# Reading the interface of a minibinder for a DUF4062 protein

The starting design is a 79-residue, three-helix minibinder modelled against a bacterial DUF4062 domain-containing protein.

Target: MQRVKLFKGLETEVEALEQQINVWVESEGAKIIQVTGNIATQSYNPAAKSGSSLQSNVAAASDVLIVVLYEKG

Starting design: SREEADRTIAAIIRDFRDELAQISPQDARALKALLRLMVRAVASADLTPEERARNIDNVRDQFAQYLQVARERYRRANQ

Here is the predicted structure of the unmutated complex.
């Protein structure tokens, strides 16, 4: 029976997300069928409150979603 | 292996080098992070060589699709 596991984090947290996936694969004994990724790439510009449209900004880190389709092994 | 996964990641990034240059630096970093996570997730699984190859092909296709979306967004923003 196919099942789904989701992992969510920030693109700046790759090592932590990788650790979560590795721990889960080992503990579940999962047989991975497919890995799908999604990303909410964001160009956030909070500085555009003045009369000028040009501002320096800090882009927010994107949300990363990893979807693993698997069977229990 | 982890080393093989990292070689695969580098090879895919190299294959799409020109396309990655056609998107914002923020999108490029984010898409590379997504690719890395997907390939490493496949590498952490106990797969036959055939299963692994199929999964890597699928990951590469997803990366290319997201990259095309990011290229279109960047192109429209620079009209």
């Amino acid at each position: 029976m196919q099942r789904v596991k989701l992992f969510k984090g920030l693109e700046t947290e790759v090592e932590a997300l990788e650790q979560q996936i590795n721990v889960w694969v080992e503990s579940e004994g999962a047989k991975i069928i497919q890995v799908t990724g999604n990303i909410a790439t964001q160009s956030y510009n909070p500085a555009a409150k003045s009369g000028s449209s040009l501002q320096s900004n800090v882009a927010a880190a994107s949300d990363v979603l990893i979807v693993v389709l698997y069977e229990k092994g | 292996s982890r080393e093989e996964a990292d070689r695969t990641i580098a090879a895919i990034i190299r294959d799409f080098r020109d396309e990655l240059a056609q998107i914002s630096p923020q999108d490029a970093r984010a898409l590379k992070a997504l690719l890395r996570l997907m390939v490493r997730a496949v590498a952490s699984a106990d797969l036959t060589p055939e299963e692994r190859a199929r999964n890597i092909d699928n990951v590469r296709d997803q990366f290319a699709q997201y990259l095309q979306v990011a290229r279109e967004r960047y192109r429209r923003a620079n009209q």

The binder's second helix lies between a target helix, carrying V14, L17 and E18, and a target strand running from I32 to I39. Its third helix hydrogen-bonds to that strand's backbone, while R2 in its first helix pairs with target E18.

Every structure and binding verdict here is computed, not measured. Each variant is compared with the parent sequence, meaning the best design so far.

## R73E

Problem: Binder R73, in the third helix, hydrogen-bonds to target T41. Is predicted binding gained or reduced with R73E?

Solution: Reduced, so R73 stays. The model cannot place this variant reliably, but the shorter, oppositely charged glutamate may fail to preserve the bond.

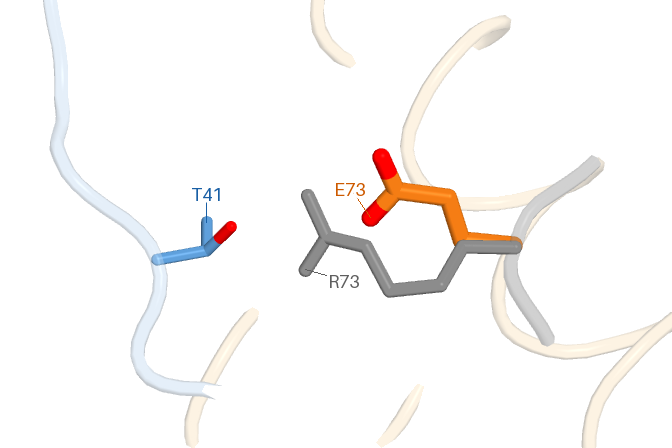
R73E near target T41, with the old side chain gray, the new one orange and target residues blue. Throughout, dashed lines are the polar contacts of just the one model drawn; the discussion ignores those that don't recur across predictions.

## M38Y

Problem: Binder M38, in the second helix, rests on target V35 and G37. Does the M38Y variant gain or lose affinity?

Solution: It loses much of its predicted affinity and is dropped. No dependable pose emerges; a rigid ring probably cannot fit where flexible methionine lies against the strand.

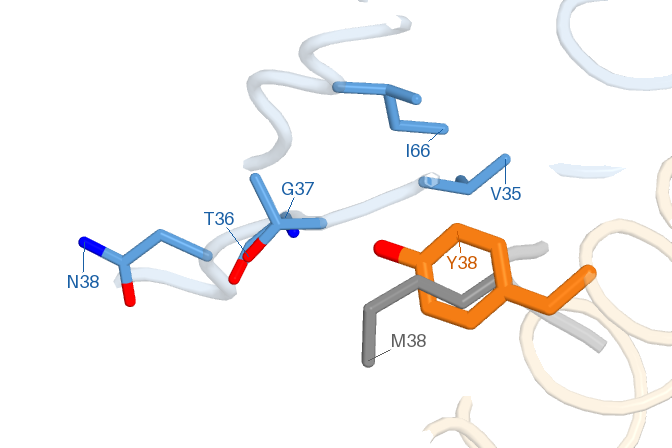
M38Y with target V35, T36, G37, N38 and I66.

## L34N

Problem: Binder L34, in the second helix, covers target G37, N38 and I39. Does L34N cost us any binding?

Solution: Yes, predicted binding falls, and leucine stays. The new contacts are uncertain, but a small polar amide is probably a poor substitute for leucine's hydrophobic surface.

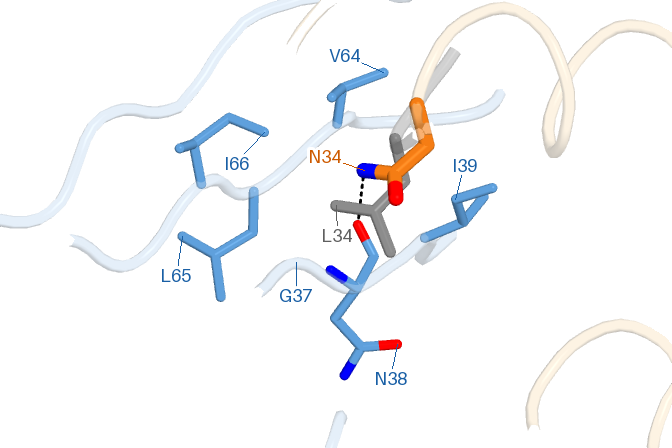
L34N with target G37 to I39 and V64 to I66.

## L37R

Problem: Binder L37, in the second helix, nestles among target V14, L17, E18 and I66. What is the expected effect of L37R?

Solution: It is expected to diminish binding sharply, so L37 remains. The variant has no trustworthy placement. Burying a charge in this largely hydrophobic pocket is the likely penalty, even with target E18 nearby.

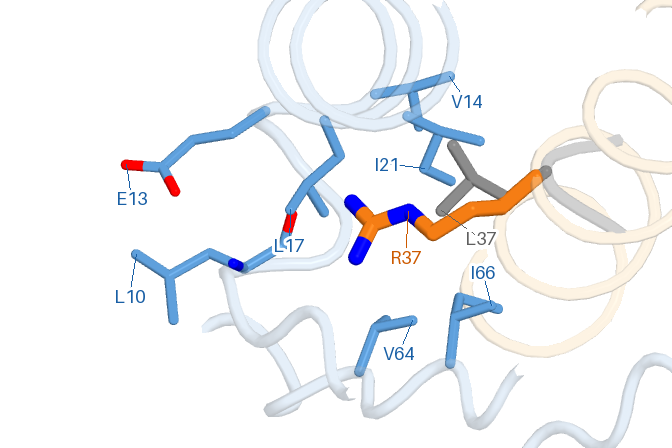
L37R overlaid on the parent's pose, with target residues including V14, L17, I21 and I66.

## Y66R

Problem: Binder Y66, in the third helix, touches target G37 and N38 and hydrogen-bonds to the G37 backbone. Does Y66R help or hurt?

Solution: It helps greatly in the prediction and enters the parent sequence. Arginine keeps the backbone bond, still touches N38 and adds a hydrogen bond to it. Its several donor groups probably suit this polar stretch better than tyrosine's single hydroxyl.

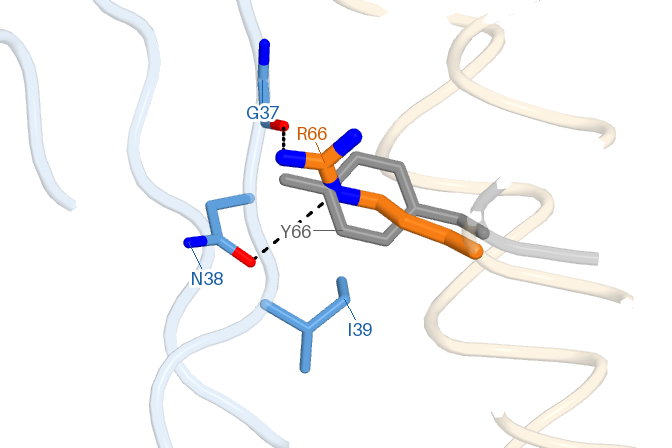
Y66R beside target G37, N38 and I39.

## D46W

Problem: Binder D46, in the loop after the second helix, only grazes target K31. Which binds more strongly, D46W or the parent sequence?

Solution: Neither; their predictions look equivalent, and D46 stays. Tryptophan finds no lasting contact, so its bulk apparently goes unused.

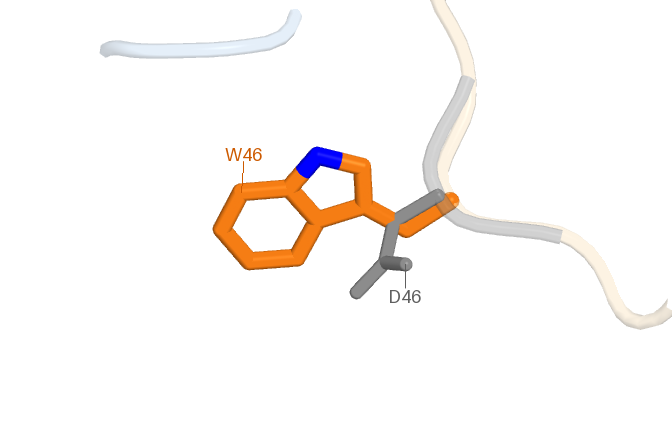
D46W, with no target residue near enough to draw.

## Q26R

Problem: Binder Q26, early in the second helix, hydrogen-bonds to the backbone of target A60. Is binding gained or reduced with Q26R?

Solution: Neither; predicted binding is about unchanged, and Q26 remains. Arginine leans on target Q42 instead, perhaps trading one contact for another of similar worth.

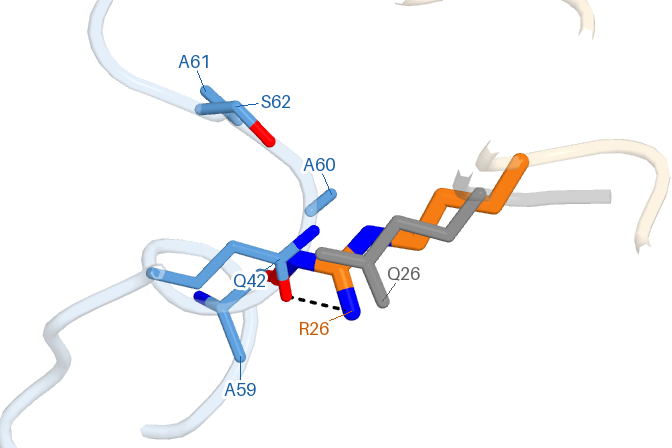
Q26R near target Q42 and A59 to S62.

## S44K

Problem: Binder S44, at the end of the second helix, hydrogen-bonds to target N22. Does the S44K variant gain or lose affinity?

Solution: It gains predicted affinity and becomes the parent sequence. Lysine lies against target N22 and V25, suggesting that its longer reach along the target helix outweighs the lost hydrogen bond.

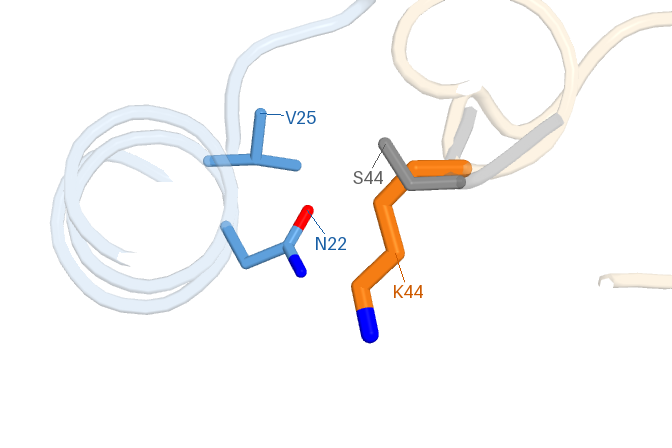
S44K beside target N22 and V25.

## L47F

Problem: Binder L47, in the loop, brushes target K31 and I32. Does L47F cost us any binding?

Solution: No, predicted binding improves, and the swap is carried forward. Phenylalanine settles against target I32 and I33. The broader packing apparently more than offsets a lost salt bridge between binder E51 and target K31.

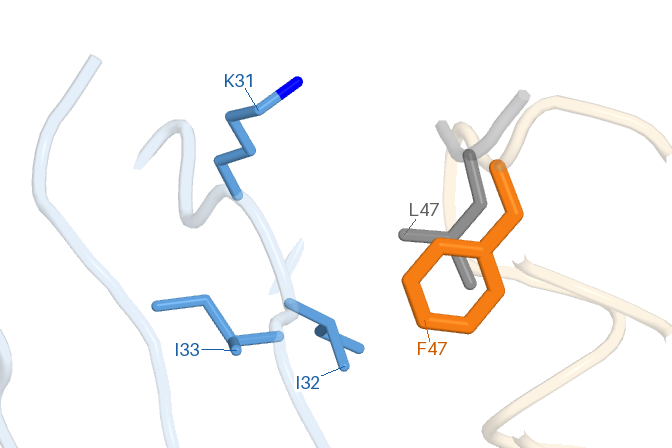
L47F with target K31, I32 and I33.

## K44R

Problem: In the current parent sequence, binder K44 touches target N22 and forms a salt bridge with E26. What effect should we expect from K44R?

Solution: Essentially no effect on binding is expected, so lysine stays. Arginine keeps the salt bridge and touches target V25 in place of N22. Either long, positive side chain seems to serve.

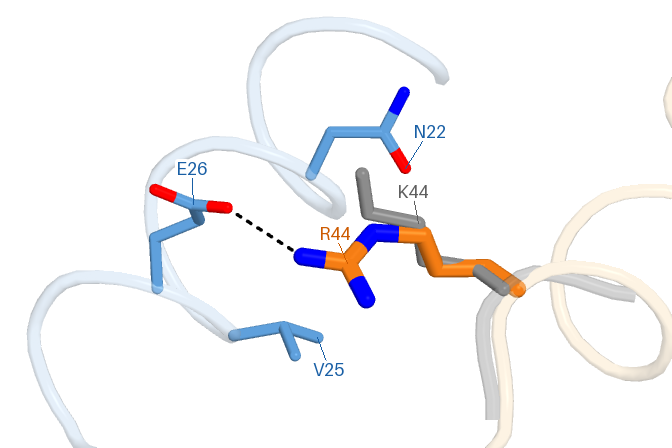
K44R near target N22, V25 and E26.

## A45V

Problem: Binder A45, in the loop, sits against target I32. Does A45V help or hurt?

Solution: It hurts predicted binding badly, and alanine is kept. Valine still touches I32, but binder F47 loses target I33. The branched side chain may wedge the loop away from the strand.

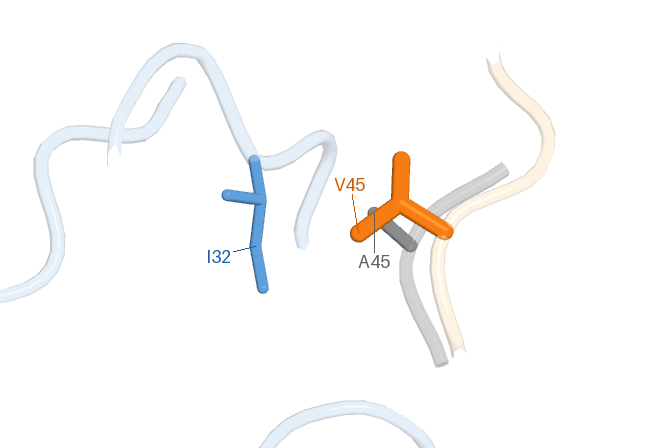
A45V beside target I32.

## F47V

Problem: Binder F47 lies against target I32 and I33. Rank F47V against the parent sequence: which binds more strongly?

Solution: The parent is predicted to bind far more strongly and is retained. Valine only skims target K31 and I32, while binder L34 loses target V64 and binder A41 loses target V35. Phenylalanine outranks both leucine and valine, suggesting that this position needs size to reach the strand.

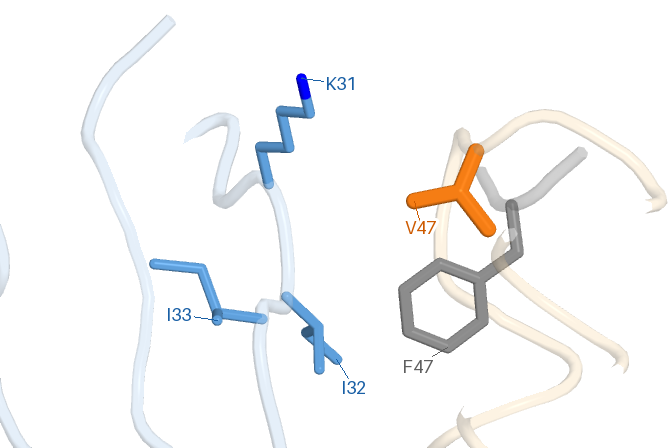
F47V with target K31, I32 and I33.

## L34N with R66, K44 and F47 present

Problem: Binder L34 now touches target V64 as well as G37, N38 and I39. Is predicted binding gained or reduced with L34N here?

Solution: Reduced again, so leucine stays. Asparagine keeps those neighbours and hydrogen-bonds to the backbone of target N38 and L65. However, binder Q62 loses its bond to target V35, and binder R66 its bond to target G37. The new bonds probably cannot repay these losses and the cost of stripping water from an amide.

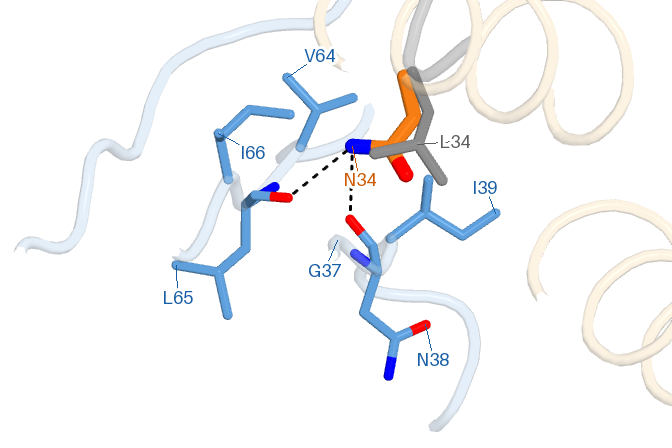
L34N among target G37 to I39 and V64 to I66.

## Q62R

Problem: Binder Q62, in the third helix, touches target T36 and hydrogen-bonds to the backbone of V35 and G37. Does Q62R gain or lose affinity?

Solution: Neither; computed affinity is about the same, and Q62 stays. Arginine bonds to target T36 and the G37 backbone, while binder R66 loses its G37 bond. The rearrangement seems to bring no net benefit.

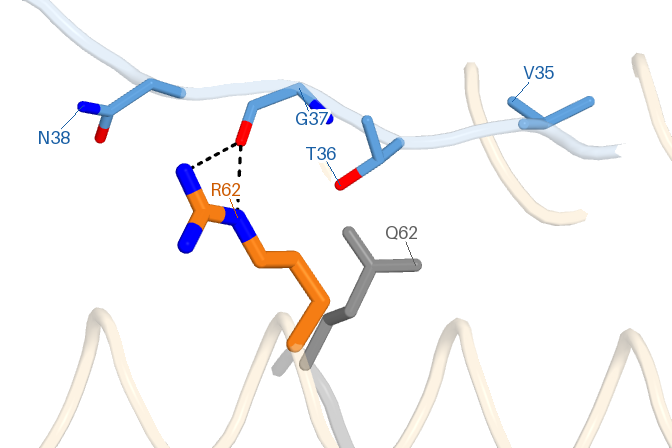
Q62R along target V35 to N38.

## L31V

Problem: Binder L31, in the second helix, touches target I39. Does L31V cost us any binding?

Solution: Yes, modelled binding drops, so leucine remains. Valine still reaches I39, but binder R66 loses its bond to target G37 and its packing against N38. The shorter side chain may shift how the helices sit.

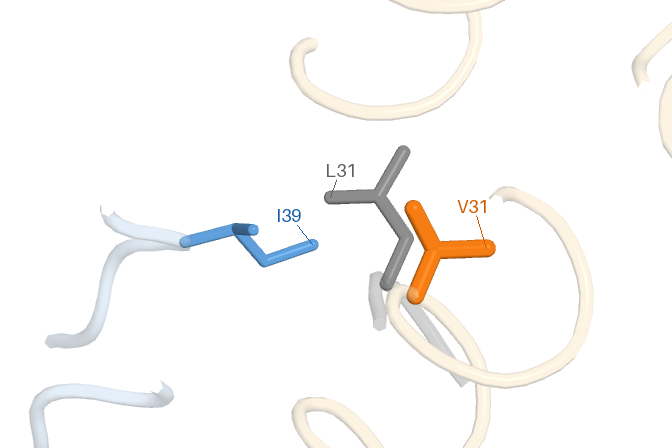
L31V beside target I39.

## A41I

Problem: Binder A41, in the second helix, rests on target V35. What is the expected effect of A41I?

Solution: Binding is expected to stay about level, and alanine is kept. Isoleucine adds target I21, and contacts form elsewhere, including binder A33 with target V14. Others disappear, including the salt bridge from binder R40 to target E18, so gains and losses may cancel.

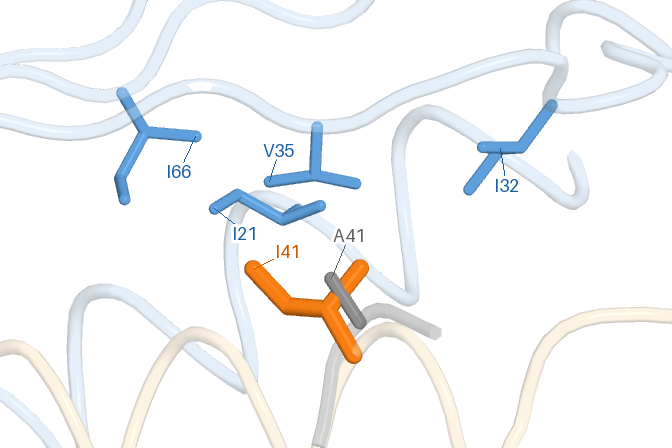
A41I among target I21, I32, V35 and I66.

## What this target wants from a binder

The best design carries Y66R, S44K and L47F. It has a confidently modelled interface and is predicted to bind far better than the start.

Final design: SREEADRTIAAIIRDFRDELAQISPQDARALKALLRLMVRAVAKADFTPEERARNIDNVRDQFAQRLQVARERYRRANQ

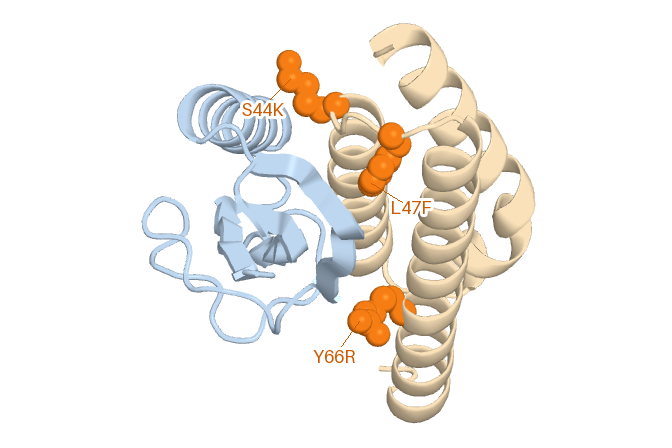
The final complex, with the target pale blue, the binder pale orange and side chains that differ from the start as orange spheres.

The predictions favor a hydrophobic face on the binder's second helix: leucine at 31 and 34 beside target I39, leucine at 37 in the pocket between helix and strands, and flexible methionine at 38. In the binder's loop, they favor small alanine at 45 and a large aromatic ring at 47, both against target I32.

Around this core, they favor hydrogen-bond donors facing the target strand, with arginine at binder position 66 and glutamine or arginine at 62. Lysine or arginine suits binder position 44, near target E26.

In the binder, they argue against polar replacements at 34 and 37, tyrosine at 38, extra bulk at 45, shorter side chains at 31 and 47, and charge reversal at 73. The larger residues tried at 26, 41 and 46 bring no predicted advantage.